# Side-chain swaps in a minibinder against a bacterial YwgA family protein

Target sequence: MLKDHAKIIHAISVSGEIIGRKKLQKMIYIAKKMEFPFQERFQFHFYGPYSEELTLRVEELCNMGFLDEVKEKKGGYYQYRYTLTEAGQEFLGENTVEMPCLAIA

Starting binder: MEKNLSEFEKETIEVLIILLLVFLKSMGAEKSVMYRVLKKFKGYVSDEKYKEFEKDIEVIFDFLDDDGIETLAKLAEKNVLKN

In silico complex, binder last:
């Protein structure tokens, strides 16, 4: 459902550029614990909280052309950088989502 | 020993703990301060949940940098909600 895609795009739009796949996972994990209405389910792995559903959602956003993923080699590892495309920004504007933090509201 | 609290009160306390930890990080608190504050809630949450919060401190402190904290704050702002 595109509603969940719009929530992820909204979070990225507020953050701006996201450097690192692990940073996105951890950000959404904490937001979900703060009771923002993200639906992706998390489990703890060796490198912290991780959601396969979130990984798939991001891949879908990239395939839709809403999110750019740039892979950079940094020494002995690869780093991914995520930014919204113009199409992604238009998608967000056309698909306004409610993002109440139930714990704050 | 857990205190005698309703399930609603336990759930409320758990959310308040995570909000307080994120707030402490946003104020520049050291990790030791975050653990010290969490310890004050020992007995108000299950041992399993307490250990989960200890992992959350590590997530918040080590992997949620200033940009991530600002993002969470902006998500909470009124301009994120519907028109």
């Amino acid at each position: 459902m595109l509603k969940d895609h719009a929530k992820i795009i909204h979070a990225i739009s507020v953050s701006g550029e996201i450097i690192g796949r692990k940073k996105l996972q951890k950000m959404i994990y904490i937001a979900k614990k703060m009771e923002f209405p993200f639906q992706e389910r998390f489990q703890f792995h060796f490198y912290g909280p991780y959601s396969e559903e979130l990984t798939l959602r991001v891949e879908e956003l990239c395939n839709m052309g809403f999110l750019d993923e740039v892979k950079e080699k940094k020494g002995g590892y690869y780093q991914y950088r995520y930014t919204l495309t113009e199409a992604g920004q238009e998608f967000l504007g056309e698909n306004t989502v409610e993002m109440p933090c139930l714990a704050i509201a | 020993m857990e205190k005698n609290l309703s399930e609603f009160e336990k759930e409320t306390i758990e959310v308040l703990i995570i909000l307080l930890l994120v707030f402490l990080k946003s104020m520049g608190a050291e990790k030791s301060v975050m653990y010290r504050v969490l310890k004050k809630f020992k007995g108000y949450v299950s041992d399993e949940k307490y250990k989960e919060f200890e992992k959350d401190i590590e997530v918040i402190f080590d992997f949620l940098d200033d940009d991530g904290i600002e993002t969470l704050a902006k998500l909470a702002e009124k301009n994120v909600l519907k028109n």

However plausible, the structures and binding effects described here are predicted, not measured.

## V to D at position 15, T to V at position 71

Problem: How do these swaps affect the starting binder, the first parent?

Solution: They are predicted to be damaging, so the parent stays. Binder V15 (helix 1) lies against target E35 and A103, while binder T71 (helix 4) hydrogen-bonds to target S15. The mutant cannot be placed reliably, but an aspartate might repel E35.

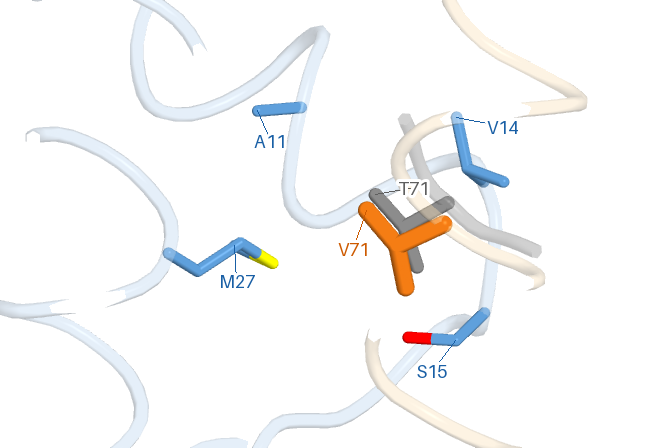
T to V at binder position 71 beside target A11, V14, S15 and M27, with the old side chain gray, the new orange and target residues blue. Only one of the repeated predictions is pictured each time, with dashes for its possible hydrogen bonds; the text goes by what most predictions agree on, which may be fewer bonds.

## V to A at position 22, L to I at position 75

Problem: What follows from reshaping two hydrophobic side chains?

Solution: The pair is expected to hurt and is dropped. Binder V22 only grazes target I30 and M34, and binder L75 rests on target F36. No dependable model of the mutant complex shows what goes wrong.

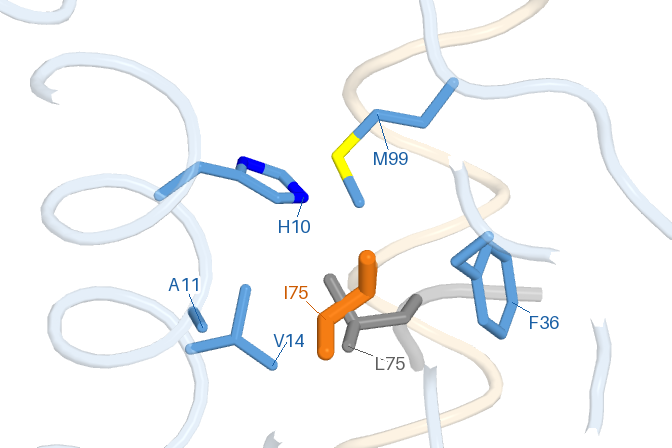
L to I at position 75, near target H10, V14 and F36.

## D to V at position 56, D to W at position 65

Problem: What happens when two aspartates become hydrophobic?

Solution: The swaps are predicted to weaken binding greatly, and neither is kept. Binder D56 (helix 3) forms a salt bridge with target K33 and a hydrogen bond with target Y29. The binder's loop residue D65 pairs with target K23. The mutant's placement is uncertain, but neither replacement can form a salt bridge.

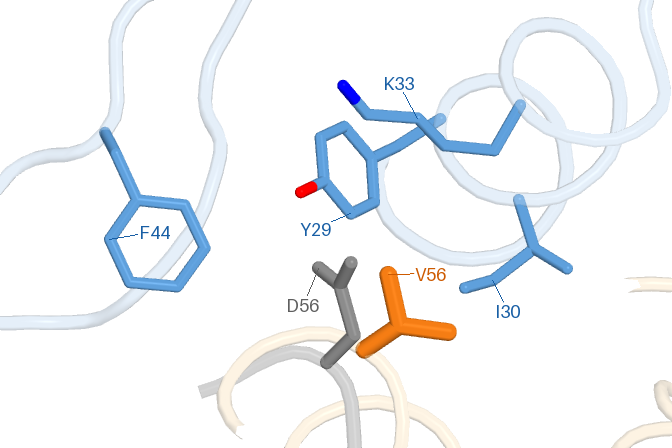
D to V at position 56, with target Y29, I30 and K33.

## V to A at position 15, F to H at position 63

Problem: How do two smaller side chains fare?

Solution: They are predicted to be damaging, and the parent stands. Binder A15 still touches target E35 and A103, and binder H63 still meets target K26. Elsewhere, binder L19 leaves target M34 and binder T71 loses its hydrogen bond, so the cost may be indirect.

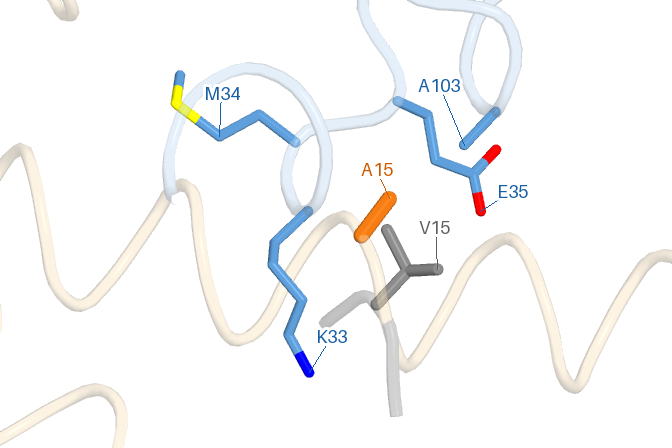
V to A at position 15, beside target E35 and A103.

## V to K at position 15, G to A at position 68

Problem: What do an added charge and methyl group do?

Solution: They are expected to help, and this mutant becomes the parent. Binder K15 turns the contact with target E35 into a salt bridge. Binder A68 (helix 4) reaches target M27, where glycine only brushed target K23. Charge pairing and fuller packing could both contribute.

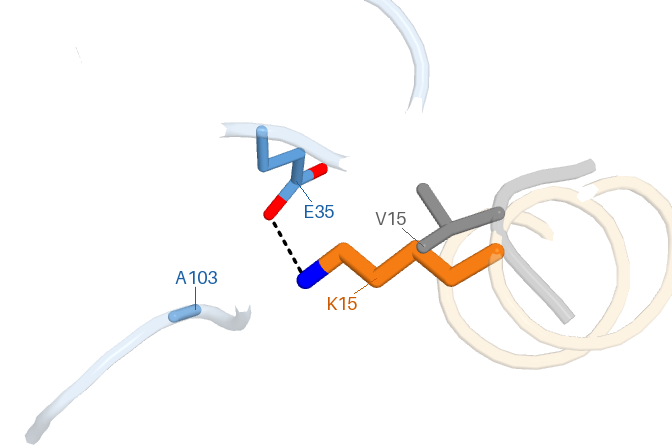
V to K at position 15, beside target E35 and A103.

## K to M at position 55, D to V at position 56

Problem: How does helix 3 respond to neutral side chains here?

Solution: Weaker binding is predicted, so both swaps are discarded. Binder M55 keeps lysine's contact with target F44. Binder V56 touches target I30 but gives up the bonds to target Y29 and K33, probably a poor trade.

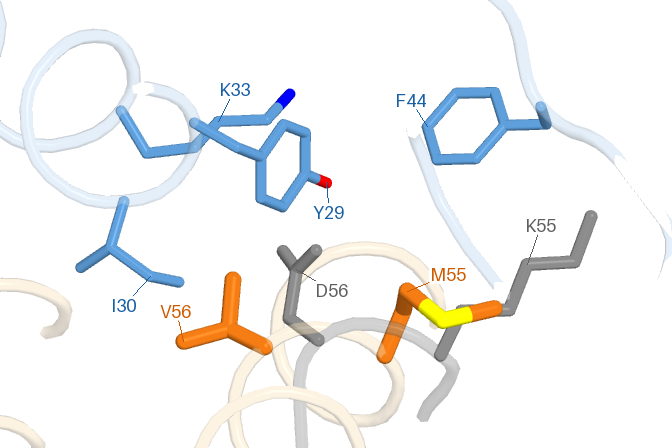
K to M at position 55 and D to V at position 56, with target Y29, K33 and F44.

## V to F at position 59, D to Y at position 65

Problem: What is the effect of two new aromatic rings?

Solution: They are expected to hurt badly, and the parent is retained. Binder V59 nestles among target K26, I30 and P49, where a ring may be too bulky. Tyrosine also cannot replace binder D65's salt bridge to target K23. Without a trustworthy mutant structure, both explanations are tentative.

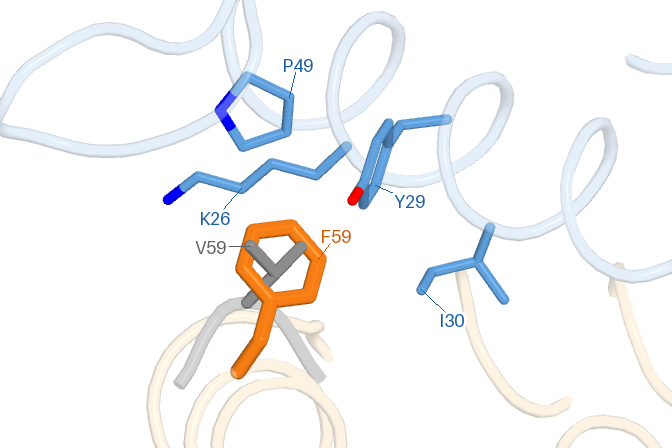
V to F at position 59, among target K26, I30 and P49.

## D to Q at position 67, L to M at position 75

Problem: How do longer side chains fare in helix 4?

Solution: They are predicted to be advantageous, and both carry forward. Binder D67 scarcely reaches target K23, whereas glutamine hydrogen-bonds to target S15, K23 and the E17 backbone. Binder M75 keeps target H10, A11 and F36, exchanging F38 and M99 for V14. Glutamine's amide, both donor and acceptor, may explain the gain, though the swaps are not tested separately.

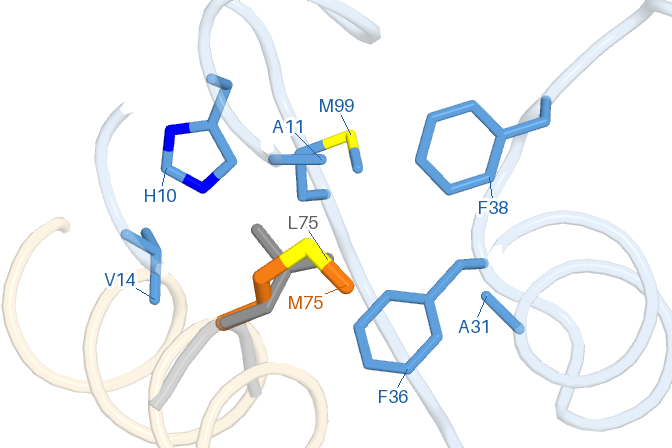
L to M at position 75, among target H10, A11, V14 and F36.

## L to A at position 16, E to I at position 77

Problem: What do these swaps in helices 1 and 4 change?

Solution: They are predicted to be tolerated, with little difference, so the parent stays. Neither binder position holds a steady target contact before or after, which probably explains the result.

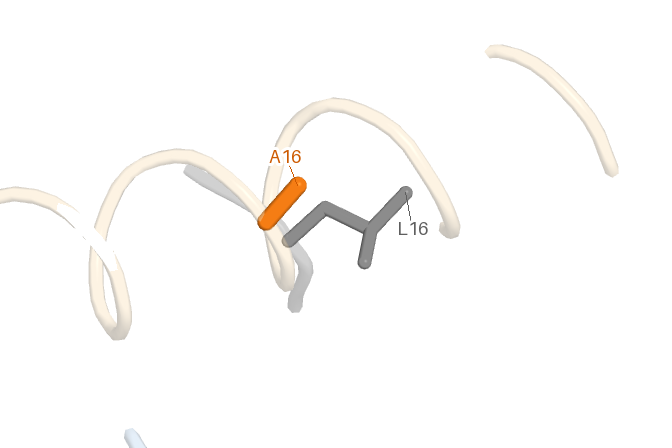
L to A at position 16, with no target residue near enough to draw.

## L to I at position 19, L to W at position 64

Problem: What comes of replacing two leucines?

Solution: The pair is predicted to be severely damaging and is dropped. Binder position 19 trades target M34 for L102. In the binder's loop, L64 touches target I30, but tryptophan finds no stable partner. Losing these hydrophobic contacts plausibly loosens the interface.

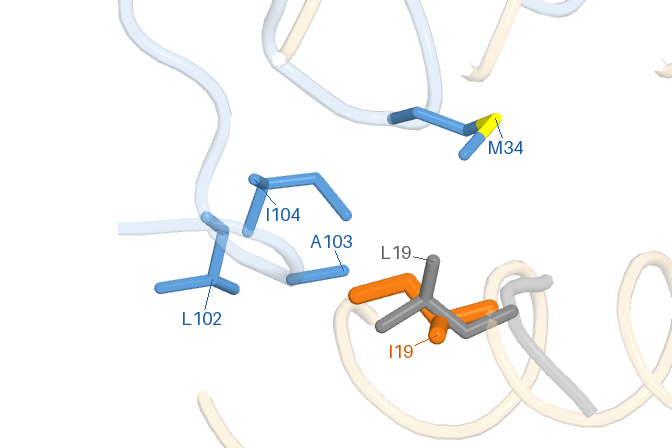
L to I at position 19, near target M34, L102 and A103.

## V to M at position 59, K to R at position 74

Problem: How does the binder take two larger residues of similar chemistry?

Solution: They are expected to hurt, leaving the parent in place. Binder M59 adds target Y29 to valine's contacts, while binder D56 loses its hydrogen bond to that tyrosine, suggesting crowding. Binder R74 also loses lysine's contact with target V14.

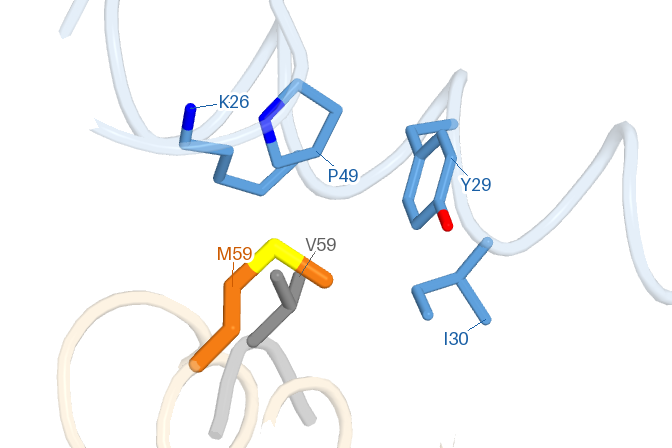
V to M at position 59, among target K26, Y29, I30 and P49.

## F to Y at position 63, T to Y at position 71

Problem: What do two tyrosines bring?

Solution: They are predicted to weaken binding and are not kept. Binder Y63 retains target K22 and K26. Binder Y71 hydrogen-bonds to target H10 but leaves target S15 and M27, and binder Q67 loses its bonds to target E17 and K23. The ring at 71 may displace helix 4.

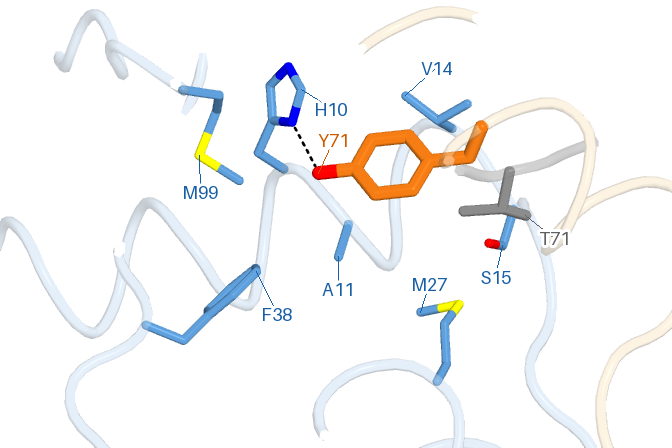
T to Y at position 71, with target H10, V14, S15 and M27.

## T to I at position 71, N to E at position 79

Problem: How do a hydrophobic and an acidic swap combine?

Solution: They are predicted to be tolerated without clear benefit, so the parent remains. Binder I71, branched like threonine, keeps target V14, S15 and M27. Binder E79 loses asparagine's hydrogen bond to the target M99 backbone, but touches M99 and P100, perhaps compensating.

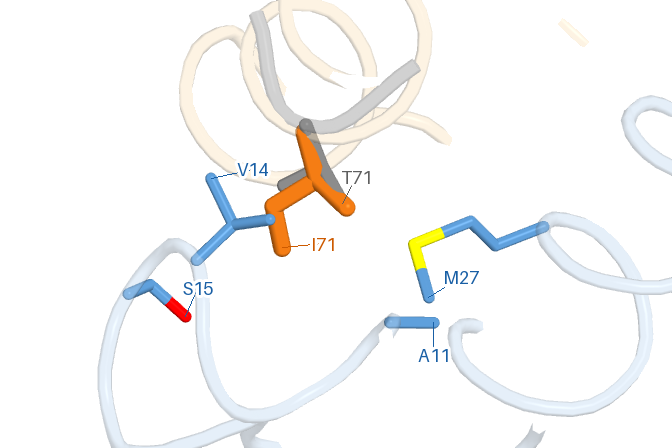
T to I at position 71, beside target V14, S15 and M27.

## I to K at position 18, N to E at position 79

Problem: What if the same glutamate comes with a lysine in helix 1?

Solution: Much weaker binding is predicted, and the mutant is set aside with no reliable structure. Since binder E79 is tolerated in the previous mutant, suspicion falls on the lysine. Binder I18 lies against target K33 and M34, where a positive charge could face repulsion and burial.

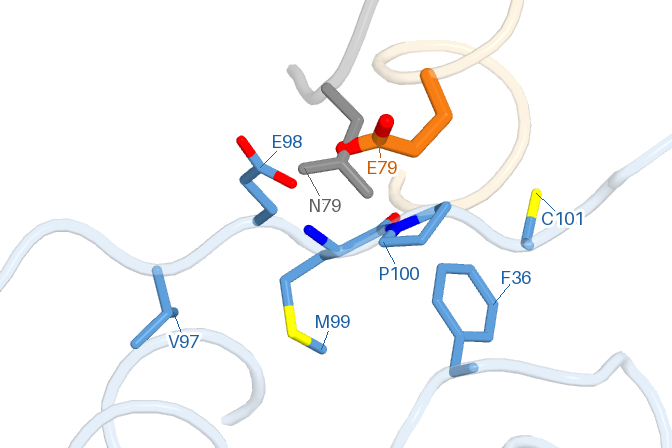
N to E at position 79, near target M99, P100 and C101.

## V to N at position 22, K to Y at position 55

Problem: What results from adding an amide and a ring?

Solution: The swaps are expected to hurt greatly, so the parent holds. Binder N22 meets target M34, and binder position 55 shifts from target F44 to P49. A polar amide against methionine may be costly, though the contacts do not clearly explain so large an effect.

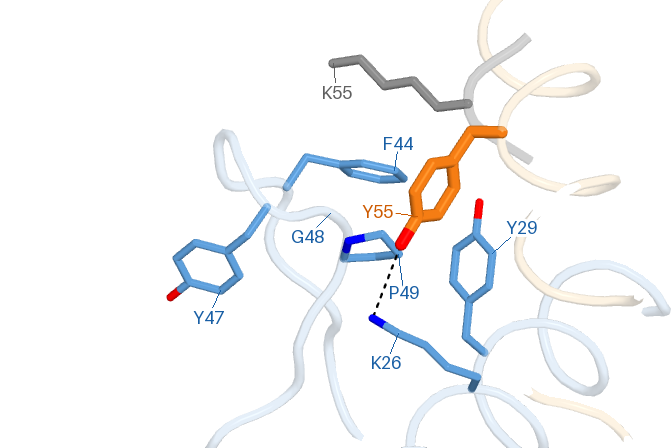
K to Y at position 55, with target F44, Y47 and P49.

## A to Y at position 76, N to S at position 79

Problem: What happens when one helix 4 residue grows and another shrinks?

Solution: The pair is predicted to strengthen binding and is kept. Binder Y76 reaches target M34 and C101, where alanine touched target F36. Binder S79 preserves the hydrogen bond to the target M99 backbone and adds one to that of C101. Together they may anchor the helix to this target loop.

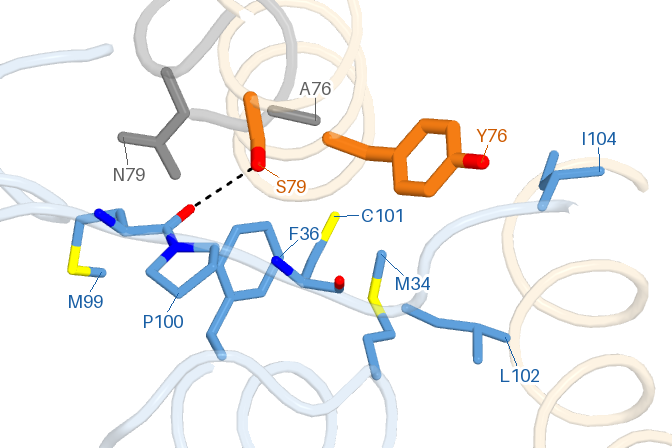
A to Y at position 76 and N to S at position 79, with target M34, M99 and C101.

## The final design

The best design is predicted to bind far better than the start. It carries V to K at position 15, D to Q at 67, G to A at 68, L to M at 75, A to Y at 76 and N to S at 79.

Final binder: MEKNLSEFEKETIEKLIILLLVFLKSMGAEKSVMYRVLKKFKGYVSDEKYKEFEKDIEVIFDFLDDQAIETLAKMYEKSVLKN

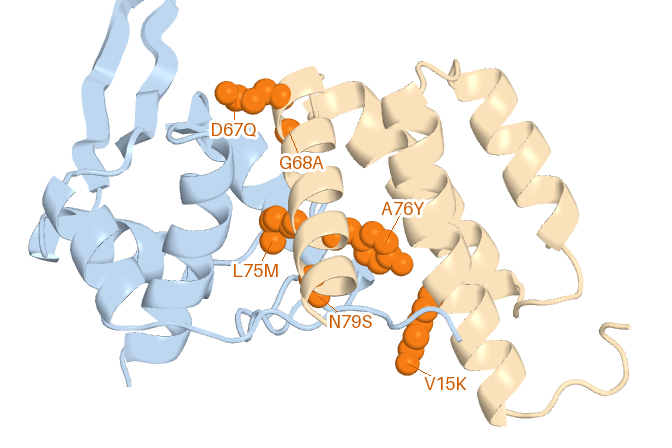
The final complex, with the target pale blue, the binder pale orange and changed side chains as orange spheres.

## What this target wants

The predictions favor a hydrophobic center, with binder I18, V59, I60, L64, A68, L72 and Y76 covering target M27, I30, A31 and M34, and binder M75 against target F36.

Around it, they favor complementary charges: binder E52 and D56 for target K33, binder D65 for target K23, and binder K15 for target E35. Neutral polar residues at binder positions 67 and 79 supply hydrogen bonds, while position 71 accepts compact threonine or isoleucine.

Because the swaps come in pairs, individual blame is uncertain. Still, the predictions argue against removing the binder's acids at 56 and 65, enlarging 59 or 64, or placing an acid at 15, a lysine at 18 or an aromatic ring at 71.